Client: What is the starting design, and how does it sit?

Consultant: It is a nanobody against an RNA-binding protein from Gammaproteobacteria, with both chains numbered sequentially.

Target: MLDKKQKRHLKARAHPLRPVVLTGQLGLTEAVLAEIDRALTAHELIKVRINAEDRQARREMAQQICDRLDAELVQILGHVATLYRENPEE

Starting nanobody: QVQLVESGGGVVQTGDSLMLSCTVSGHTLRRFPVGWFRQTPRKQREFVAAISWSGRSAIYGNSVKGRFTVSRDNAKNMVYLRMNSLKPEDTAVYFCAVPSPTNILVESEERYDYWGQGTQVTVSS

Folding the sequences together gives this model.
């Protein structure tokens, strides 16, 4: 969905943002998904801190979040995933 | 207010294919997934499939995985359920539905607020 130019633009917009949602030690619960969904609806571009055992598990969780919420994964830096989901126009 | 209308049901034979359609209309300010459920007189509604707004992601109930495919065409406000290799056990009233004000792919019928009237699919031996 996103091309290289779009990702580059979104990364620049995301750089100053602070994470708005944290995943807990219980992993990816329905409550966490609902919180991320609300944040994407409110802001379209967000950072989510992902608490996972290792880098591979973190990437897998980030992908699961995007699949469940129909969002794009812009990047993962350290423990923070940048997610994007455009709201429909009025 | 979201309105849903299913179509494409009918009587078919075991092994046949059938495609159901769901027309989604009404005013909405959000993107939404669509789920398919089915019901026989003896059971609670069974989850069949759900598809994300973009159509990139879909989930399927275990009894239909590999045989059914869900797709959507947002330009036409349509969601489709293609059912292959139909069995008598697939006989049911099929419903499409839209969940509460969340954009999450969910299997639980309790998470769905808007429902169509249903379309009957009968698979004979």
């Amino acid at each position: 969905m996103l091309d290289k130019k779009q990702k580059r633009h979104l990364k620049a917009r995301a750089h100053p943002l602070r994470p708005v949602v944290l995943t807990g030690q219980l992993g990816l619960t329905e409550a966490v998904l609902a919180e991320i969904d609300r944040a994407l609806t409110a802001h379209e571009l967000i950072k989510v801190r992902i608490n996972a055992e290792d880098r591979q598990a973190r990437r897998e969780m980030a992908q699961q979040i995007c699949d469940r919420l129909d969002a794009e994964l812009v990047q993962i830096l350290g423990h923070v995933a940048t997610l994007y989901r455009e709201n429909p126009e009025e | 207010q979201v309105q849903l209308v299913e179509s494409g049901g009918g009587v078919v034979q075991t092994g046949d294919s059938l495609m159901l359609s769901c027309t989604v209309s009404g005013h909405t300010l959000r993107r939404f997934p669509v789920g398919w459920f089915r019901q026989t007189p003896r059971k609670q509604r069974e989850f069949v499939a759900a598809i994300s707004w973009s159509g990139r992601s879909a989930i399927y109930g275990n009894s239909v995985k590999g045989r059914f495919t869900v797709s959507r065409d947002n330009a036409k406000n349509m969601v489709y359920l293609r059912m292959n290799s139909l069995k008598p056990e697939d006989t049911a009233v099929y419903f499409c539905a839209v969940p509460s004000p969340t954009n999450i792919l969910v299997e639980s019928e309790e998470r769905y607020d808007y429902w169509g009237q249903g379309t009957q699919v009968t698979v004979s031996s």

CDR1 meets the target's C-terminal tail, CDR2 gathers around the target's loop residue D70, and CDR3 lies against helical residues, including target L33, D37 and R68. All structures and outcomes here are computed, with no experiment to confirm them. Each trial alters the best design so far, called the parent.

Client: What do S57->N and N103->D do?

Consultant: The variant is predicted to bind far worse. In the parent, S57 hydrogen-bonds to the backbone of target D67, and N103 to target D37. Aspartate may be repelled by D37, but the variant has no reliable pose, so its contacts are unknown.

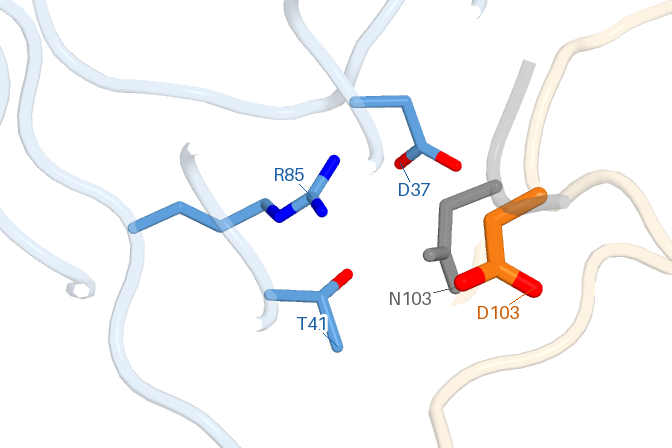
N103->D near target D37, T41 and R85, with the old side chain gray, the new one orange and target residues blue. In every panel, a dashed line is a polar contact in that particular model; the description keeps to bonds found in a majority of the models.

Client: And L29->Y with L105->A?

Consultant: The calculation strongly disfavors them, and the placement is uncertain. L29 rests against target E90, while L105 bonds through its backbone to target R68. Alanine keeps those backbone groups, so lost bulk at 105 or added bulk at 29 may matter.

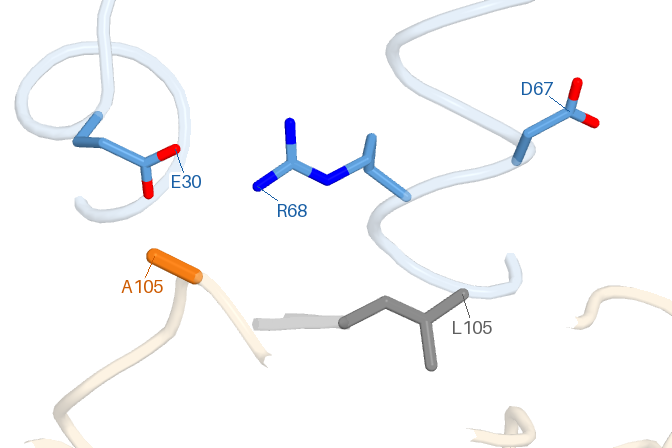
L105->A overlaid on the parent's pose, near target E30, D67 and R68.

Client: What about I104->G, L105->N and V106->L?

Consultant: They are predicted to diminish binding sharply, with no dependable pose. I104 nestles among target L33, A34, D37 and L69, whereas V106 only grazes target E30. Glycine removes that hydrophobic packing and may loosen the backbone that meets target R68.

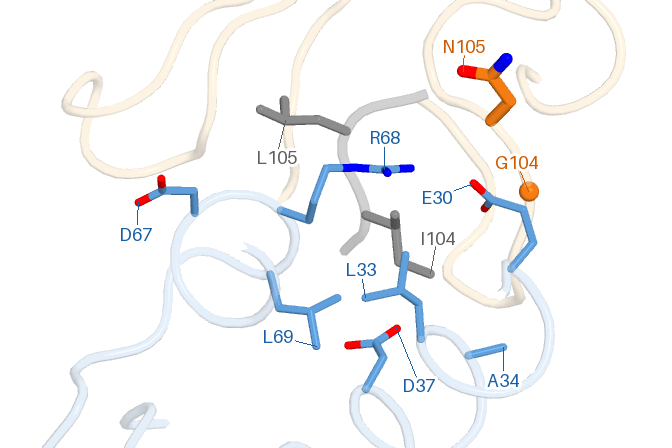
I104->G and L105->N overlaid on the parent's pose, near target L33, R68 and L69.

Client: How do S57->L and N103->S fare?

Consultant: This pair is predicted to bind worse. Leucine's side chain cannot hydrogen-bond to target D67, and serine offers less surface to target D37 and R85. With the pose unresolved, either explanation is tentative.

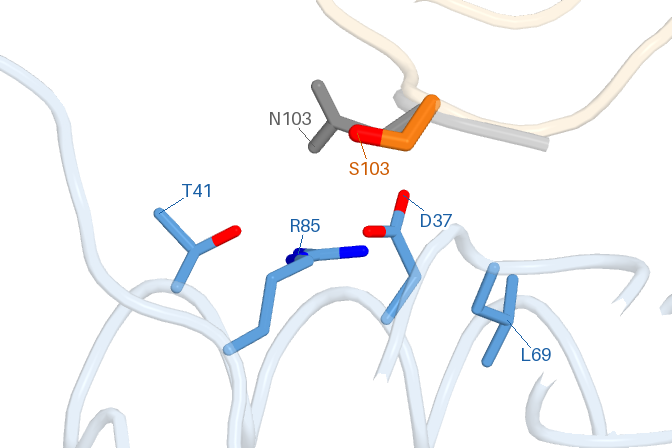
N103->S near target D37, T41 and R85.

Client: Take W53->F and R56->V.

Consultant: The calculation disfavors them and cannot place the binder confidently. W53 bonds to target D70 through its backbone, which phenylalanine retains. Valine, however, cannot replace R56's salt bridges to target D70 and E72, a plausible cost.

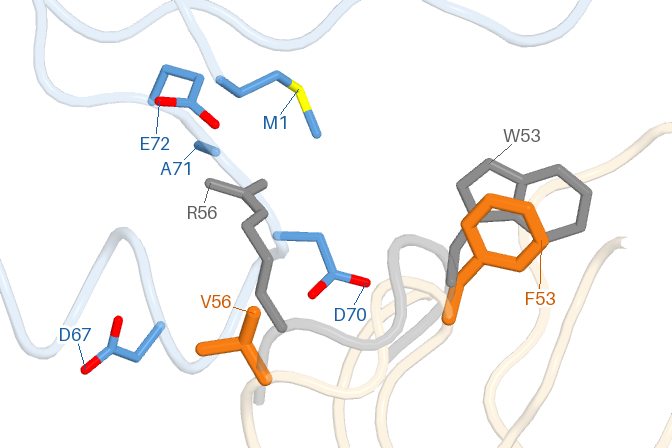
R56->V and W53->F near target D70, A71 and E72.

Client: What happens with R31->L and S54->R?

Consultant: They are predicted to diminish binding, and the pose is unclear. Leucine gives up R31's hydrogen bond to the backbone of target E86. S54 holds target D70 by backbone and hydroxyl, and a long arginine may not fit there despite its complementary charge.

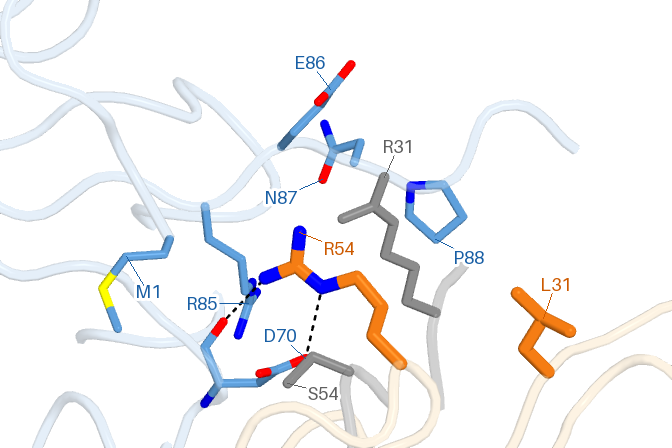
S54->R and R31->L near target D70, E86 and P88.

Client: And R30->H, R56->P and L105->V?

Consultant: These are predicted to bind much worse, without a trustworthy pose. R30 only brushes target P88. Proline removes the charge at 56 and constrains CDR2, while branched valine may disturb the backbone pairing with target R68.

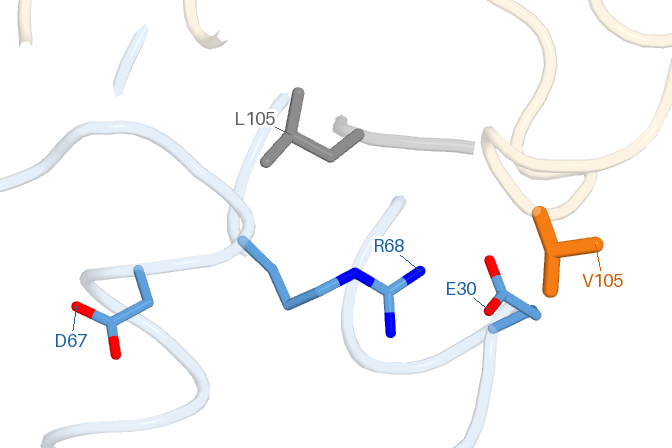
L105->V overlaid on the parent's pose, near target E30, D67 and R68.

Client: What of R56->H, N103->V and V106->I?

Consultant: The combination is disfavored by the calculation, its placement unsettled. Histidine is shorter than arginine and mostly neutral, so probably serves target D70 and E72 poorly. The CDR3 changes, beside target D37 and E30, could also contribute.

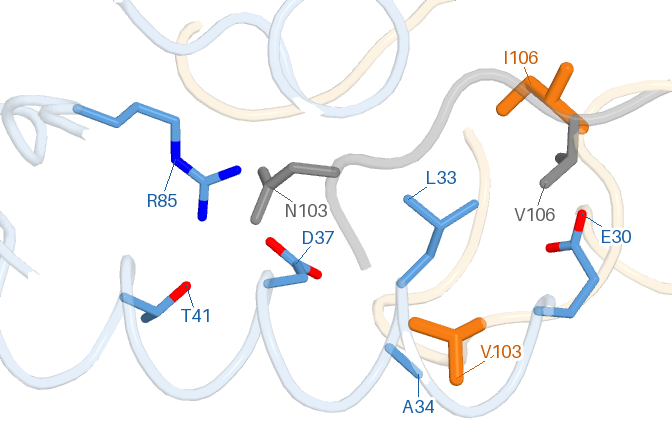
N103->V and V106->I overlaid on the parent's pose, near target E30, D37 and R85.

Client: Suppose we combine S52->K, S54->L and R56->N.

Consultant: That is predicted to diminish binding greatly. All the original residues contact target D70. The changes remove hydroxyls and the arginine, and lysine at 52 evidently does not compensate, though no credible pose shows why.

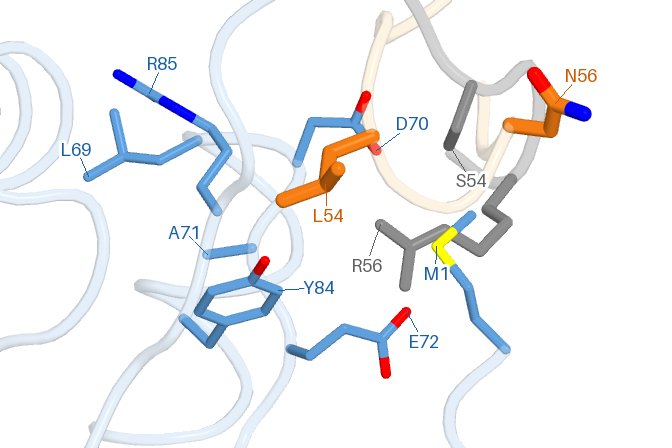
S54->L and R56->N overlaid on the parent's pose, near target D70, A71 and E72.

Client: How about S54->P with I104->L?

Consultant: The calculation heavily disfavors it and settles on no pose. Proline lacks both the hydroxyl and the backbone NH that serine can offer target D70. Leucine stays hydrophobic but may fit differently against target L33 and L69, and these effects cannot be separated.

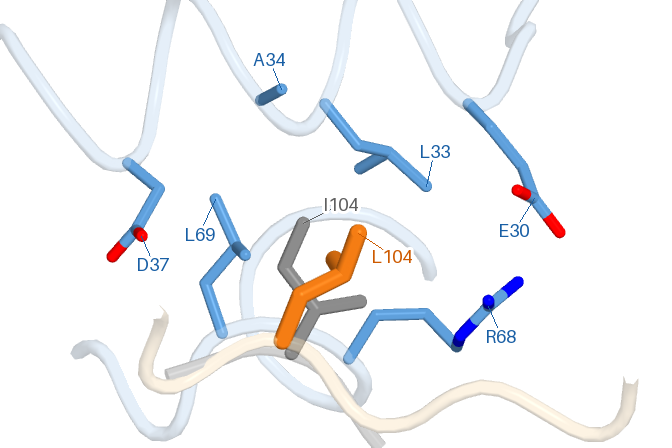
I104->L near target L33, A34, D37 and L69.

Client: What do R31->E, S57->L and T102->N give?

Consultant: A design predicted to bind far worse, with its position in doubt. Glutamate at 31 may be repelled by target E86, and leucine again drops the hydroxyl facing target D67. T102 only skims target D37 in the parent.

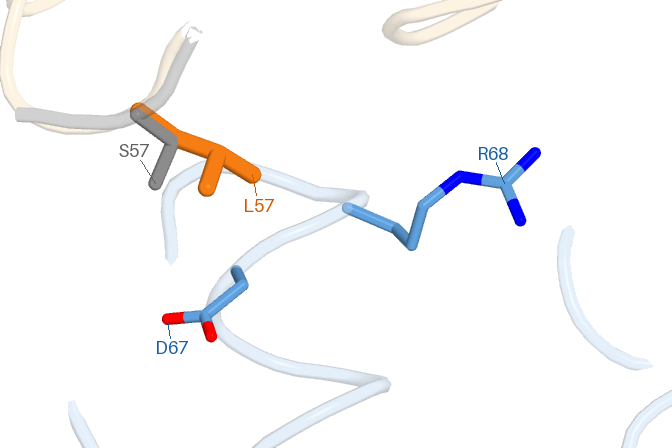
S57->L overlaid on the parent's pose, near target D67 and R68.

Client: And W53->R with N103->Y?

Consultant: They are predicted to diminish binding. Both original residues use their backbones to bond, to target D70 and D37 respectively. Losing tryptophan's ring might unsettle CDR2, but without a firm pose the contacts explain little.

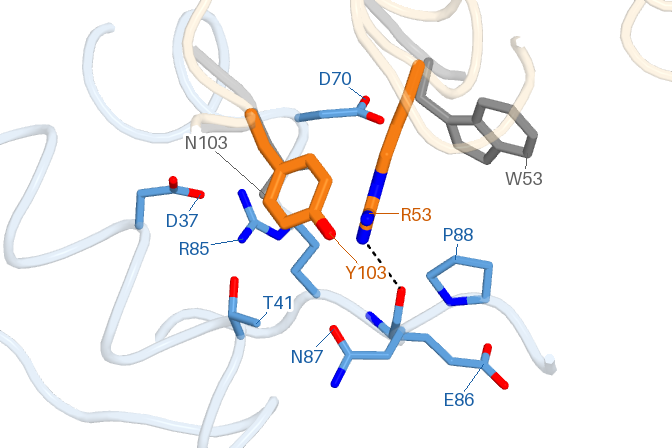
N103->Y and W53->R near target D37, D70 and R85.

Client: What about R56->F and L105->N?

Consultant: These are strongly disfavored by the calculation, which yields no reliable pose. Phenylalanine cannot form salt bridges with target D70 and E72, and asparagine replaces a hydrophobic side chain beside target R68. Either could be costly.

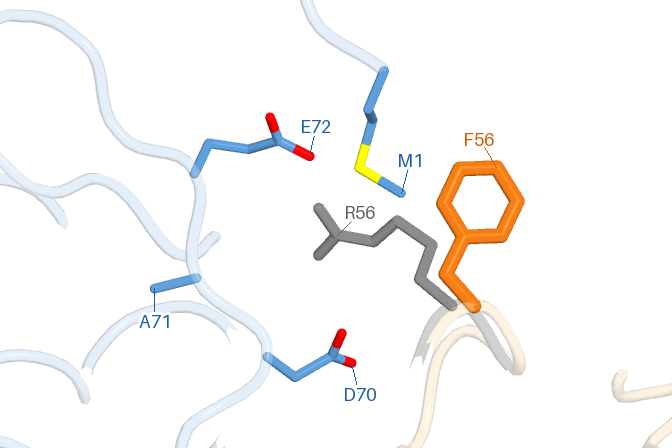
R56->F overlaid on the parent's pose, near target D70 and E72.

Client: How do L29->Q and V106->S fare?

Consultant: The variant is predicted to bind better and becomes the parent. Q29 leaves target E90 and grazes P88, while S106 lightly touches target E30 and R68. R56 shifts its hydrogen bond from the backbone of target D70 to that of A71, and N103 loses its side-chain bond to target D37. Polar residues may suit these charged margins, though the contacts offer no clear explanation.

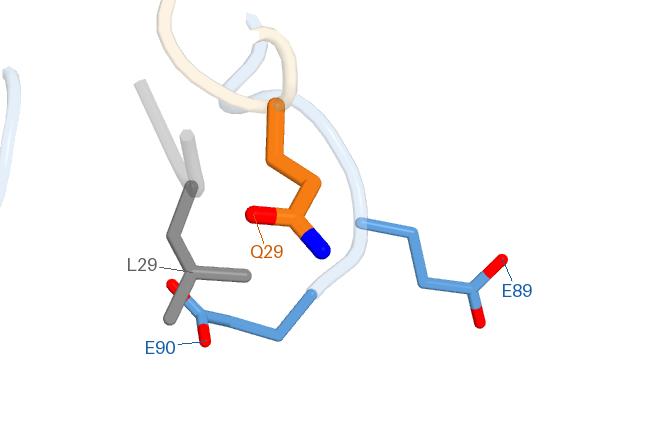
L29->Q near target E89 and E90.

Client: What do N103->Y and I104->T do?

Consultant: They are predicted to bind much worse than the new parent, with no convincing pose. N103 bonds to target D37 by its backbone and leans on R85, roles tyrosine could retain. I suspect the smaller, polar threonine, which would cover target L33 and L69 poorly.

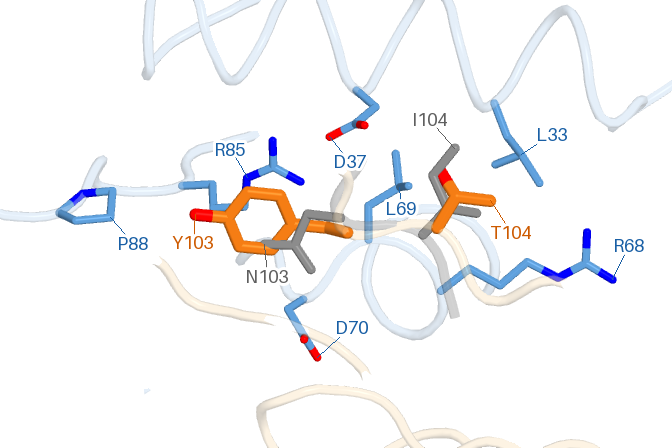
N103->Y and I104->T near target L33, D37, L69 and R85.

Client: And F32->G with S52->T?

Consultant: The calculation favors them, and both carry forward. Neither residue at 32 keeps steady contact with the target. T52 rests on target D70 as serine did, and W53's backbone bond to D70, seen in the starting design, returns. The loops may settle differently, but neither change can be credited alone.

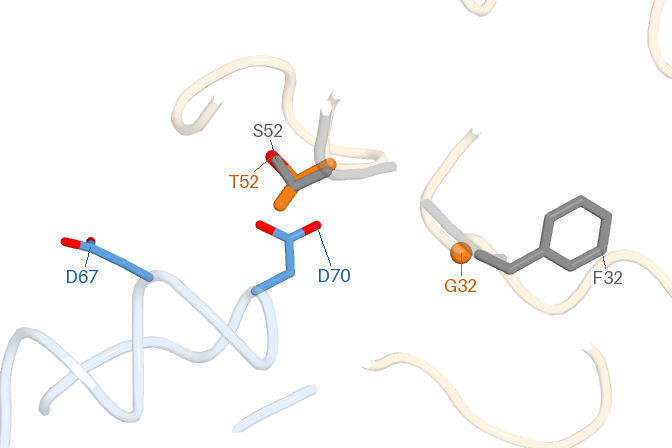
S52->T and F32->G, with target D67 and D70.

Client: What about S57->N, P101->K and N103->Y?

Consultant: Together they are predicted to boost binding, making this the parent. Where S57 now only packed against target D67, N57 also bonds to its backbone. Y103 keeps the backbone bond to target D37 and the packing on R85. K101 brushes D37, which proline did not, and T102 gains a hydrogen bond to it. S57->N and N103->Y both appeared in disfavored variants, so their effects probably depend on accompanying changes.

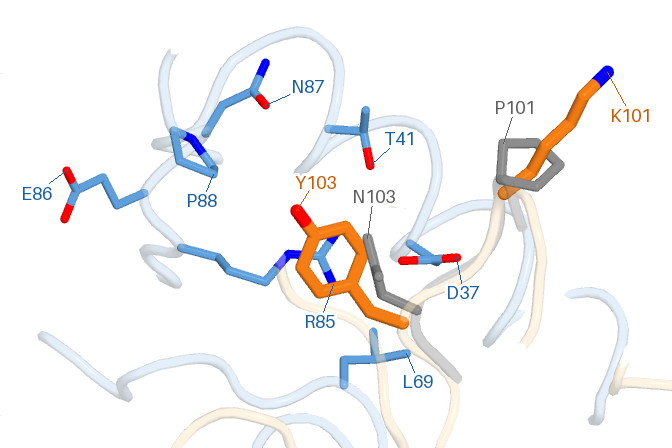
N103->Y and P101->K near target D37, T41 and R85.

Client: Which design is best overall?

Consultant: That one, carrying L29->Q, F32->G, S52->T, S57->N, P101->K, N103->Y and V106->S. It is predicted to bind far better than the start, with a confidently modelled interface.

Final nanobody: QVQLVESGGGVVQTGDSLMLSCTVSGHTQRRGPVGWFRQTPRKQREFVAAITWSGRNAIYGNSVKGRFTVSRDNAKNMVYLRMNSLKPEDTAVYFCAVPSKTYILSESEERYDYWGQGTQVTVSS

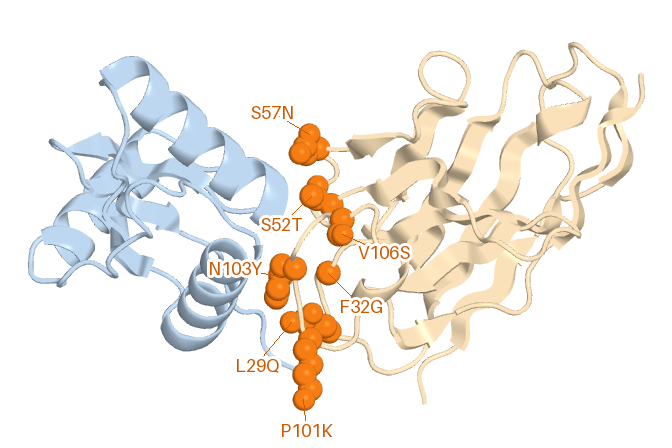
The final complex, with the target pale blue, the binder pale orange and side chains differing from the start as orange spheres.

Client: So what does this target want?

Consultant: The predictions favor a hydrophobic anchor amid polar partners for an acidic surface. Binder I104 covers target L33, A34 and L69, and L105 pairs its backbone with target R68. Target D70 takes small hydroxyl-bearing residues at binder 52 and 54, plus W53's backbone. Binder arginines form salt bridges: R56 with target D70 and E72, R31 with E86, and R111 with E30. Binder N57 bonds to target D67, T102 and Y103 hold target D37, and positions 29 and 106 accept polar side chains.

Avoid acidic residues at binder 31 or 103, and replacing R31, W53, S54, R56, I104 or L105. Every variant doing so is disfavored, although changes always come in groups, so each position's importance is an inference.